Client: The target is serine acetyltransferase from unclassified Candidatus Epulonipiscium, possibly one domain of it: MQKIISELKELIKVYKQKDPAASSTALILLTYPGIHAVAIYKISNKLWRKKMHFLARVLSQIARAMTGIEIHPGATIGKRLFIDHGIGIVIGETSVIGNDVIMFHQVTLGGTGKHLGKRHPTIKNNVMLSAGSKIIGSVVVGENSRVGANAVILGDVPENATVVGCPARIVKLNGEKVDIPIKSKTNIGKKNMLK

The starting nanobody, numbered sequentially, is: EVQLQASGGGLVQAGGSLRLSCAASRSVSDFWKMGWYRQAPGKQRELVASISMLGVTRYPDSVKGRFAISRDNAENTVYLQMNSLKPEDTAVYYCNTQPPEEPDFWGQGTQVTVSS

The two are predicted to dock like this:
């Protein structure tokens, strides 16, 4: 409980820093759905870890109804996940999100297949996931990278990169403008170009 | 394209303080990383302060506790407060910004000279 409260206080400070119109802690606590979703997730994740899966999932669905943000209780989420707007976000069960990630509305961390193992993305520290981006499968988005709005990511993104588009391309790498395709890890990305 | 103008350098006695400013030619997003670097003659450019996309500041051990980076989005300006200056801090100081889809932008340098 003390760890959850401490992490939520850090998160509130980040929101105050990023939004000058967010003048008070009370305003942030009452009106920012990204904080509500993360706060409820921290509780539902604790229940999930205690094998109270039904209660955890009910709580997650209540959070989704309140906020428009769906976070599976099984997801692993680091510190200071900043969610802007938030409506339409889906974070799947085996997702791993590092520290200091920025996520906008309608971002999907989705799985491939029906198996029980790791099937959702890993998002490393300091990544920005712009509005509408879809990161699908057990891909890794490397540290300090940025995923452009509405991009569809089906393969690993190296660290310090900016990727855009569908099919995804790296357009900036280590401070320099580039144009490099993303190698797809899914069957969808591998097959469609032949037809 | 962003043009960055660094200013505030000069000559200062050891133990003194300076505040550097880096003004951007247009508004930069809060989600861009900003940084200050320095280069002494014959040495490679090195990081002295950075602000991450979420506003987290980082410093190398050589300046930690003495330097503080901050930004003022209303003024489109990034500052570097340098305290307890040492002769080893003598260098040309540069600021940069790291936009997502464009190459990094660098400011012109400002000379800082710390006399013993």
């Amino acid at each position: 409980m003390q760890k959850i409260i401490s992490e939520l206080k850090e998160l509130i400070k980040v929101y105050k820093q990023k939004d000058p119109a967010a003048s008070s802690t009370a305003l942030i606590l009452l009106t920012y759905p990204g904080i509500h979703a993360v706060a409820i997730y921290k509780i539902s994740n604790k229940l999930w870890r205690k094998k109270m899966h039904f209660l955890a999932r009910v709580l997650s669905q209540i959070a989704r109804a309140m906020t428009g943000i769906e976070i599976h209780p099984g997801a692993t989420i680091g510190k200071r996940l900043f969610i802007d707007h938030g409506i339409g976000i889906v974070i799947g069960e085996t997702s791993v999100i590092g520290n200091d990630v920025i996520m906008f509305h309608q971002v999907t961390l989705g799985g491939t297949g029906k198996h029980l193992g790791k099937r959702h993305p890993t998002i490393k520290n300091n990544v920005m996931l712009s509005a509408g981006s879809k990161i699908i499968g057990s891909v890794v988005v490397g540290e300090n990278s940025r995923v452009g709005a509405n991009a569809v990511i089906l393969g690993d993104v190296p660290e310090n990169a900016t990727v855009v588009g569908c099919p995804a391309r790296i357009v900036k790498l280590n401070g320099e403008k580039v144009d490099i395709p993303i190698k797809s890890k899914t069957n969808i990305g591998k097959k469609n170009m032949l037809k | 394209e962003v043009q960055l103008q660094a200013s505030g350098g000069g000559l200062v006695q050891a133990g003194g303080s300076l505040r550097l400013s880096c003004a951007a030619s247009r508004s930069v997003s809060d989600f861009w990383k900003m940084g200050w670097y320095r280069q002494a003659p014959g040495k490679q450019r090195e990081l002295v302060a950075s602000i991450s996309m979420l506003g987290v500041t980082r410093y190398p051990d050589s300046v930690k506790g003495r330097f503080a980076i901050s930004r003022d989005n209303a003024e489109n300006t990034v500052y570097l407060q340098m305290n307890s200056l040492k002769p080893e801090d003598t260098a040309v100081y540069y600021c940069n910004t790291q936009p997502p889809e464009e190459p990094d932008f660098w400011g012109q340098g400002t000379q800082v000279t710390v006399s013993s």

Consultant: All structures and binding outcomes here come from computation, not measurement.

Client: What do p.Phe31Thr, p.Leu54Tyr and p.Glu102Lys do to the starting nanobody?

Consultant: Computed binding goes down sharply. In the starting design, Phe31 in CDR1 and Leu54 in CDR2 cover a largely hydrophobic target patch around Ile102, while Glu102 in CDR3 makes a backbone hydrogen bond to target Lys172. The mutant has no reliable pose, so the cause is unclear.

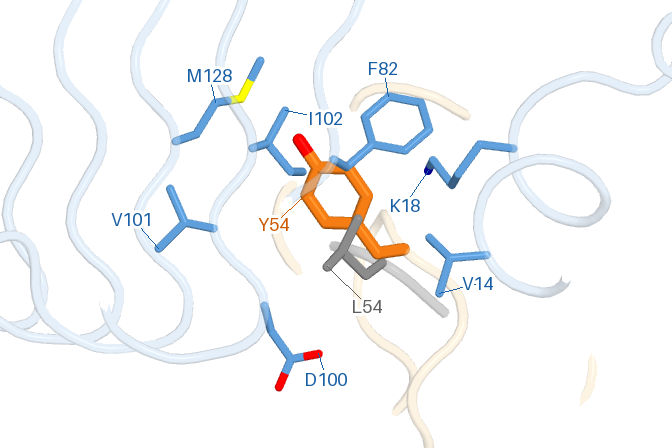
Substitution p.Leu54Tyr overlaid on the starting pose near target Val14, Phe82 and Ile102, with the old side chain gray, the new orange and target residues blue. Each close-up shows one of several predicted models, with close polar atoms joined by dashes; the discussion ignores those that don't recur across predictions.

Client: What about p.Ser29Ala with p.Gly55Asn?

Consultant: This mutant is predicted to bind better and becomes the current lead. Ala29 in CDR1 only grazes target Lys18, while Asn55 in CDR2 adds an amide that hydrogen-bonds to target Gln17. The pose also shifts: binder Asp30 forms a salt bridge with Lys18, and Trp32 replaces Phe31 against target Ile102. Either substitution could be responsible.

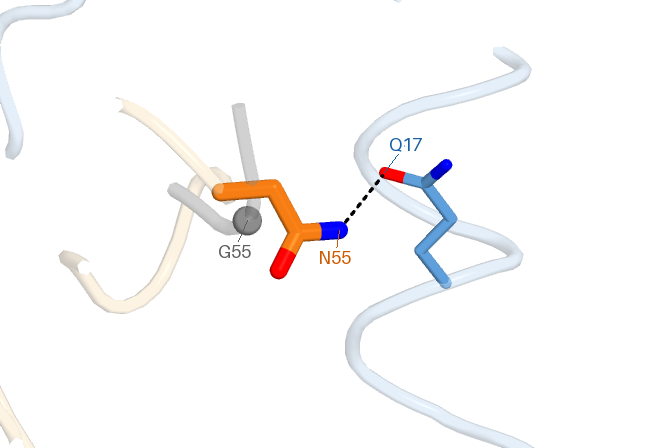
Substitution p.Gly55Asn beside target Gln17.

Client: And p.Met53Phe with p.Pro100Val?

Consultant: The pair is predicted to weaken binding greatly. Phe53 in CDR2 keeps methionine's target partners, Lys18, Phe82 and Ile102, but Val100 in CDR3 loses proline's packing on target Met128. The binder's Asp30 salt bridge and some Trp32 packing also go, so a stiffer side chain or looser loop may unsettle neighbors.

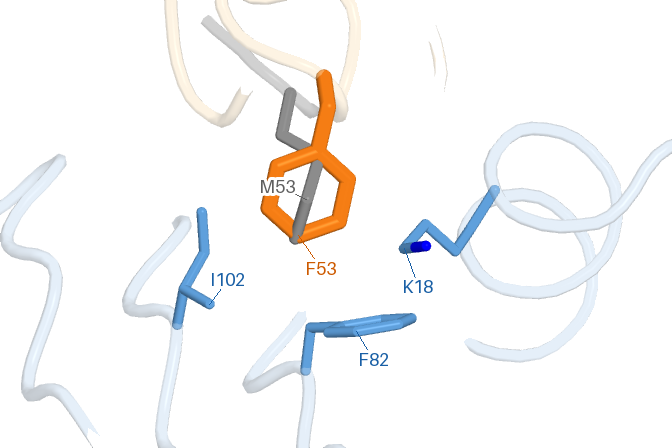
Substitution p.Met53Phe with target Lys18, Phe82 and Ile102.

Client: How do p.Phe31Met, p.Lys33Arg and p.Gln98Glu fare?

Consultant: Computed binding goes up, making this the current lead. Glu98 in CDR3 turns glutamine's faint contacts with target Arg146 and Lys172 into salt bridges. Arg33 in CDR1 hydrogen-bonds to target Asn144, as lysine does, but through that residue's backbone, and adds packing on target Met128. Binder position 31 has no stable contact either way. Charge pairing plausibly helps, though no substitution is isolated.

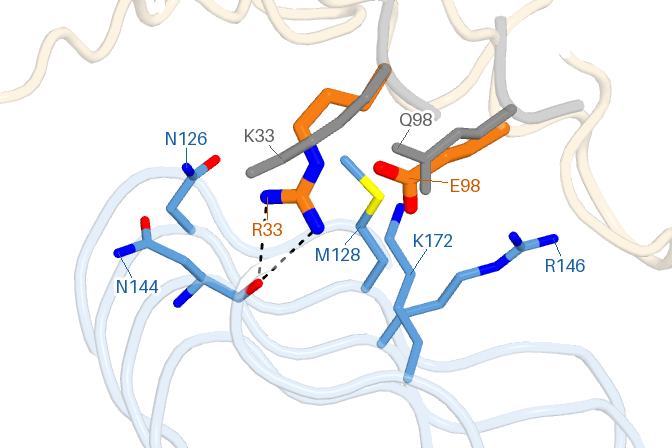
Substitutions p.Gln98Glu and p.Lys33Arg near target Met128, Asn144, Arg146 and Lys172.

Client: What follows from p.Arg33Lys, p.Ser52Asp and p.Leu54Asp?

Consultant: This is expected to be a much weaker binder, and no dependable pose emerges. In the current lead, Ser52 in CDR2 skims the target, while Leu54 rests on target Val14, Phe82, Asp100 and Ile102. A carboxylate among hydrophobic groups and beside another acid is probably costly, though undoing Arg33 may also contribute.

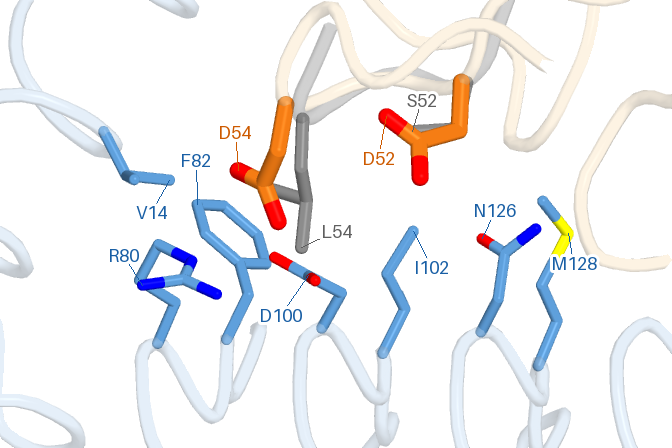
Substitutions p.Leu54Asp and p.Ser52Asp overlaid on the current lead's pose near target Phe82, Asp100 and Asn126.

Client: Take p.Glu98Tyr, p.Pro100Phe and p.Glu102Leu, all in CDR3.

Consultant: Computed binding is about level, so the current lead stays. Tyr98 gives up both salt bridges, and Leu102 trades a backbone hydrogen bond to target Arg146 for packing on Thr162. Phe100 keeps proline's contact with target Phe104 and adds Met128. That packing, plus new hydrogen bonds from binder Glu101, may offset the losses.

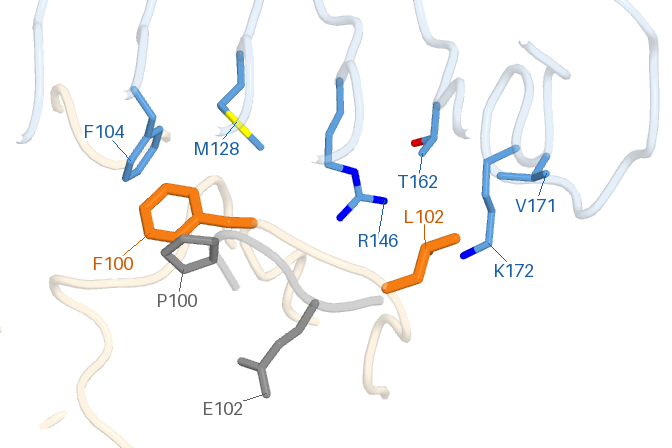
Substitutions p.Pro100Phe and p.Glu102Leu near target Phe104, Met128 and Thr162.

Client: What about p.Leu54Pro, p.Arg58Ser and p.Asp104Glu?

Consultant: The mutant is predicted to bind far worse. Pro54 retains only Val14 of leucine's target partners. Ser58 in CDR2, much shorter than arginine, loses the hydrogen bonds to target Asn144 and Asn160. Glu104 in CDR3 keeps aspartate's salt bridge to target Lys172 but not the one to Arg146. Any of these losses could matter.

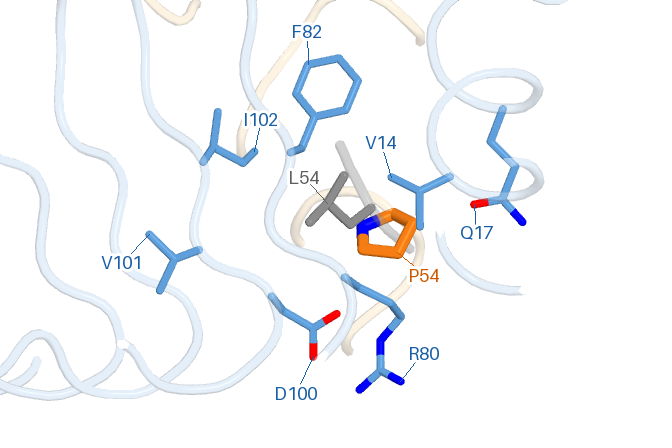
Substitution p.Leu54Pro near target Val14, Phe82, Asp100 and Ile102.

Client: And p.Trp32Tyr with p.Asn55Gly?

Consultant: Predicted binding is essentially unchanged, and neither is kept. Tyr32 preserves most of tryptophan's packing, including target Ile102, Phe104 and Met128, and its hydroxyl can hydrogen-bond to target Ser130. Gly55 loses the bond to target Gln17. Either that bond matters little or tyrosine compensates.

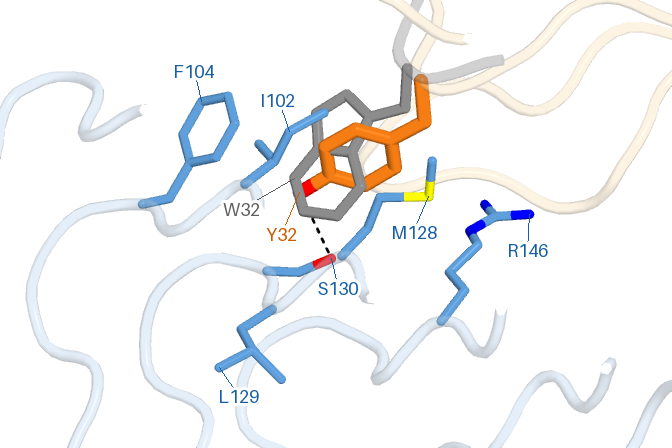
Substitution p.Trp32Tyr among target Ile102, Phe104, Met128 and Ser130.

Client: How does p.Val56Thr with p.Pro100Asp compare?

Consultant: It is expected to be a weaker binder. Thr56 in CDR2 loosens valine's packing on target Asp100, and the binder's new Asp100 loses proline's contact with target Phe104 without forming a salt bridge to nearby Arg146. Polar groups seem to replace useful packing here for little return.

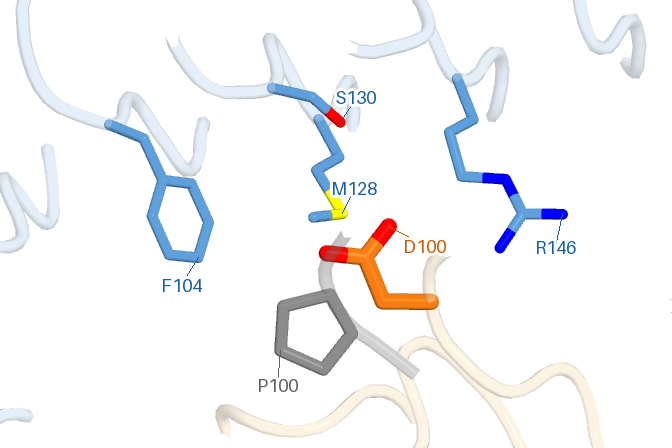
Substitution p.Pro100Asp near target Phe104, Met128, Ser130 and Arg146.

Client: What do p.Ser52Asn and p.Leu54Trp do?

Consultant: Computed binding goes down steeply. Asn52, like serine, only brushes the target. Trp54 still meets target Val14, Phe82 and Ile102 but loses Asp100, and the binder's Asp30 salt bridge and Asn55 hydrogen bond disappear. The bulky ring may dislodge its neighbors, suggesting that hydrophobicity alone is insufficient.

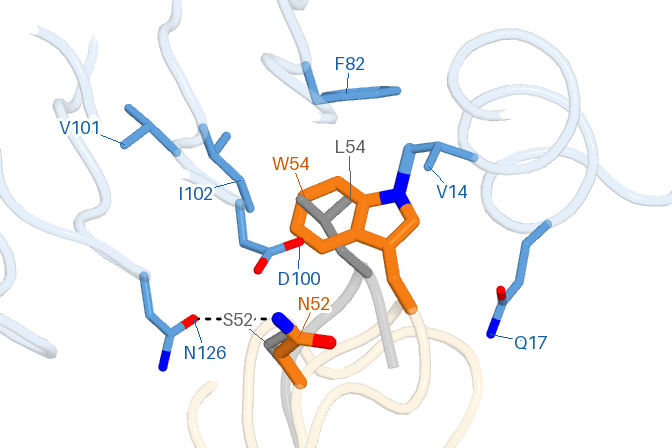
Substitutions p.Leu54Trp and p.Ser52Asn near target Val14, Phe82, Ile102 and Asn126.

Client: And p.Asn55His with p.Arg58Gln?

Consultant: The mutant is predicted to bind about as well, leaving the current lead in place. His55 lies against target Gln17 instead of hydrogen-bonding to it. Gln58 loses arginine's bond to target Asn144 but still packs there and bonds to Asn160, so positive charge appears optional at this position.

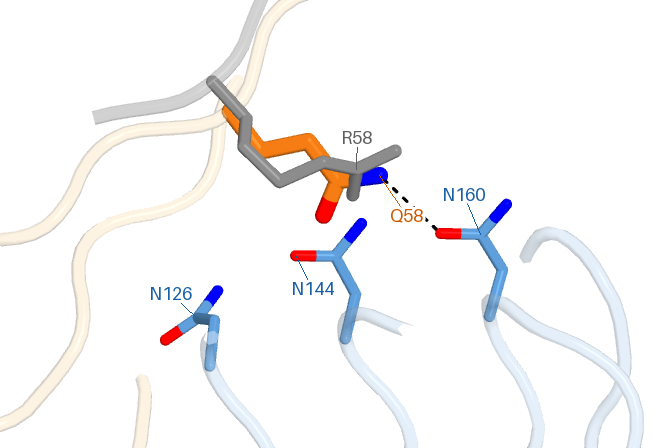
Substitution p.Arg58Gln near target Asn144 and Asn160.

Client: What about p.Val56Ile, p.Pro99Leu and p.Pro103Arg?

Consultant: Together they are predicted to weaken binding markedly. Ile56 keeps the packing on target Asp100, and Leu99 the backbone bond to target Arg146, although binder Glu102 loses its own. Removing two prolines may loosen CDR3, and Arg103, unlike the proline it replaces, brushes the like-charged Arg146.

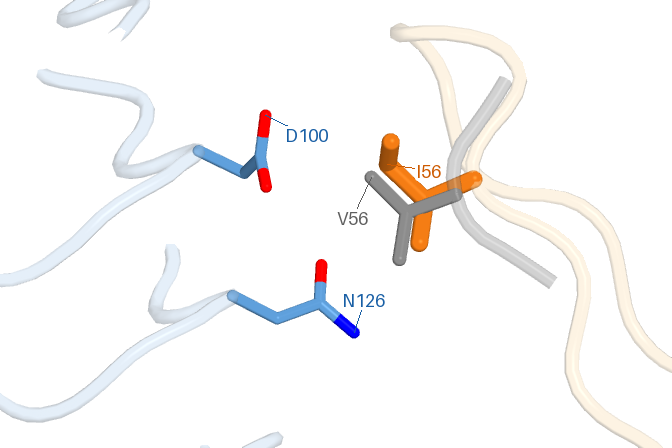
Substitution p.Val56Ile near target Asp100 and Asn126.

Client: How do p.Ser52Thr, p.Arg58Lys and p.Pro99Lys turn out?

Consultant: Computed binding goes down a long way. Thr52 loses serine's slight contact, and Lys58 makes the same contacts as the tolerated glutamine. Lys99 keeps the backbone bond to target Arg146, while binder Glu102 again loses its bond. These modest changes don't explain so large a drop, but proline may help shape CDR3.

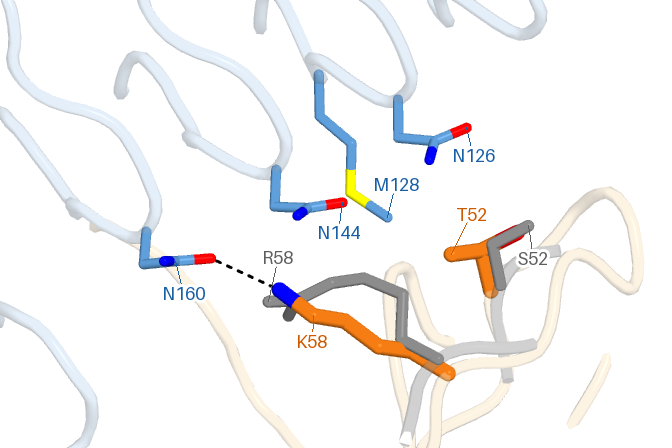
Substitutions p.Arg58Lys and p.Ser52Thr near target Asn126, Met128, Asn144 and Asn160.

Client: Consider p.Thr57Lys, p.Glu98Gln and p.Glu101Tyr.

Consultant: This mutant is predicted to bind worse. Position 57 in CDR2 stays clear of the target. Tyr101 in CDR3 turns glutamate's light contact into packing on target Phe104, Ser130, Ala131 and Ala149, but neutral Gln98 forfeits both salt bridges. The added packing apparently fails to make up for the losses.

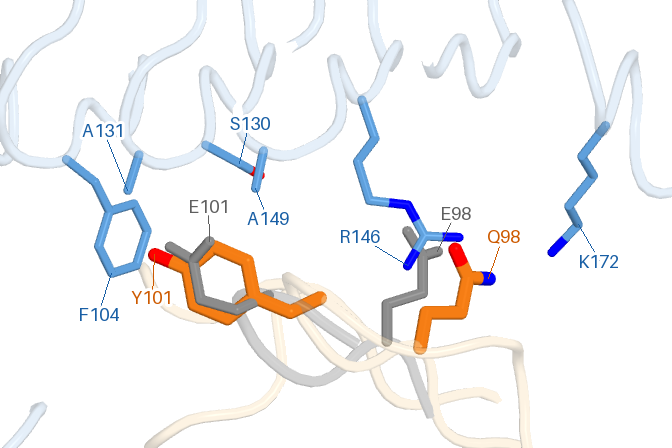
Substitutions p.Glu101Tyr and p.Glu98Gln near target Phe104, Ala131, Arg146 and Lys172.

Client: And p.Asn55Asp, p.Glu98Leu and p.Glu101Phe?

Consultant: It is expected to be a far weaker binder. Asp55 keeps the hydrogen bond to target Gln17, and Phe101 packs on target Phe104, Ser130 and Ala131. Leu98 touches target Arg146 but cannot pair with its charge. Stripping both glutamates from beside this basic patch may be the cost, since losing Glu98 is tolerated in the Tyr98 mutant, which keeps Glu101.

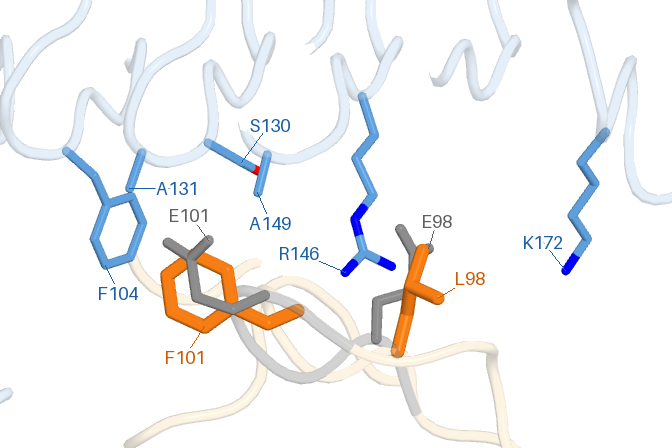
Substitutions p.Glu101Phe and p.Glu98Leu near target Phe104, Ser130, Arg146 and Lys172.

Client: Which design comes out best overall?

Consultant: The one carrying p.Ser29Ala, p.Phe31Met, p.Lys33Arg, p.Gly55Asn and p.Gln98Glu. It is predicted to bind far better than the start, with moderate confidence in the modelled interface.

Its sequence is: EVQLQASGGGLVQAGGSLRLSCAASRSVADMWRMGWYRQAPGKQRELVASISMLNVTRYPDSVKGRFAISRDNAENTVYLQMNSLKPEDTAVYYCNTEPPEEPDFWGQGTQVTVSS

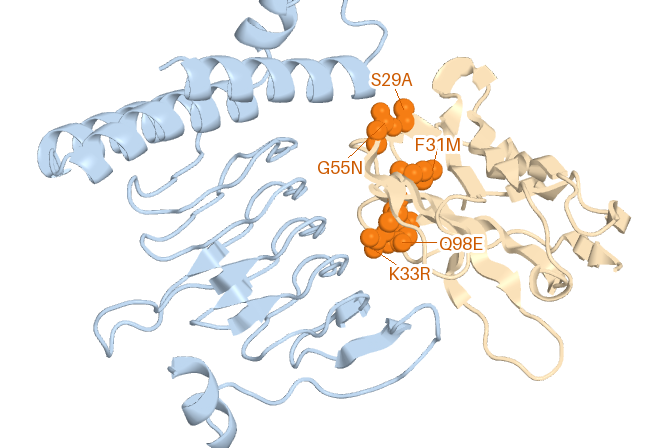
The whole final complex, with the target pale blue, the binder pale orange and side chains that differ from the start as orange spheres.

Client: What does this target want from a binder?

Consultant: The predictions favor hydrophobic packing flanked by paired charges. Binder position 32 suits an aromatic ring over target Ile102, Phe104 and Met128, with Met53 and Leu54 covering the adjoining patch and proline or phenylalanine at 100. Binder Asp30 pairs with target Lys18, and Glu98 and Asp104 with target Arg146 and Lys172. Binder Arg33 and a long polar side chain at 58 engage target Asn144, while 55 is more forgiving.

The predictions argue against replacing the binder's Leu54, Ser52 or Pro99, or removing Glu98 and Glu101 together. Every mutant combines substitutions, so each of these preferences remains an inference.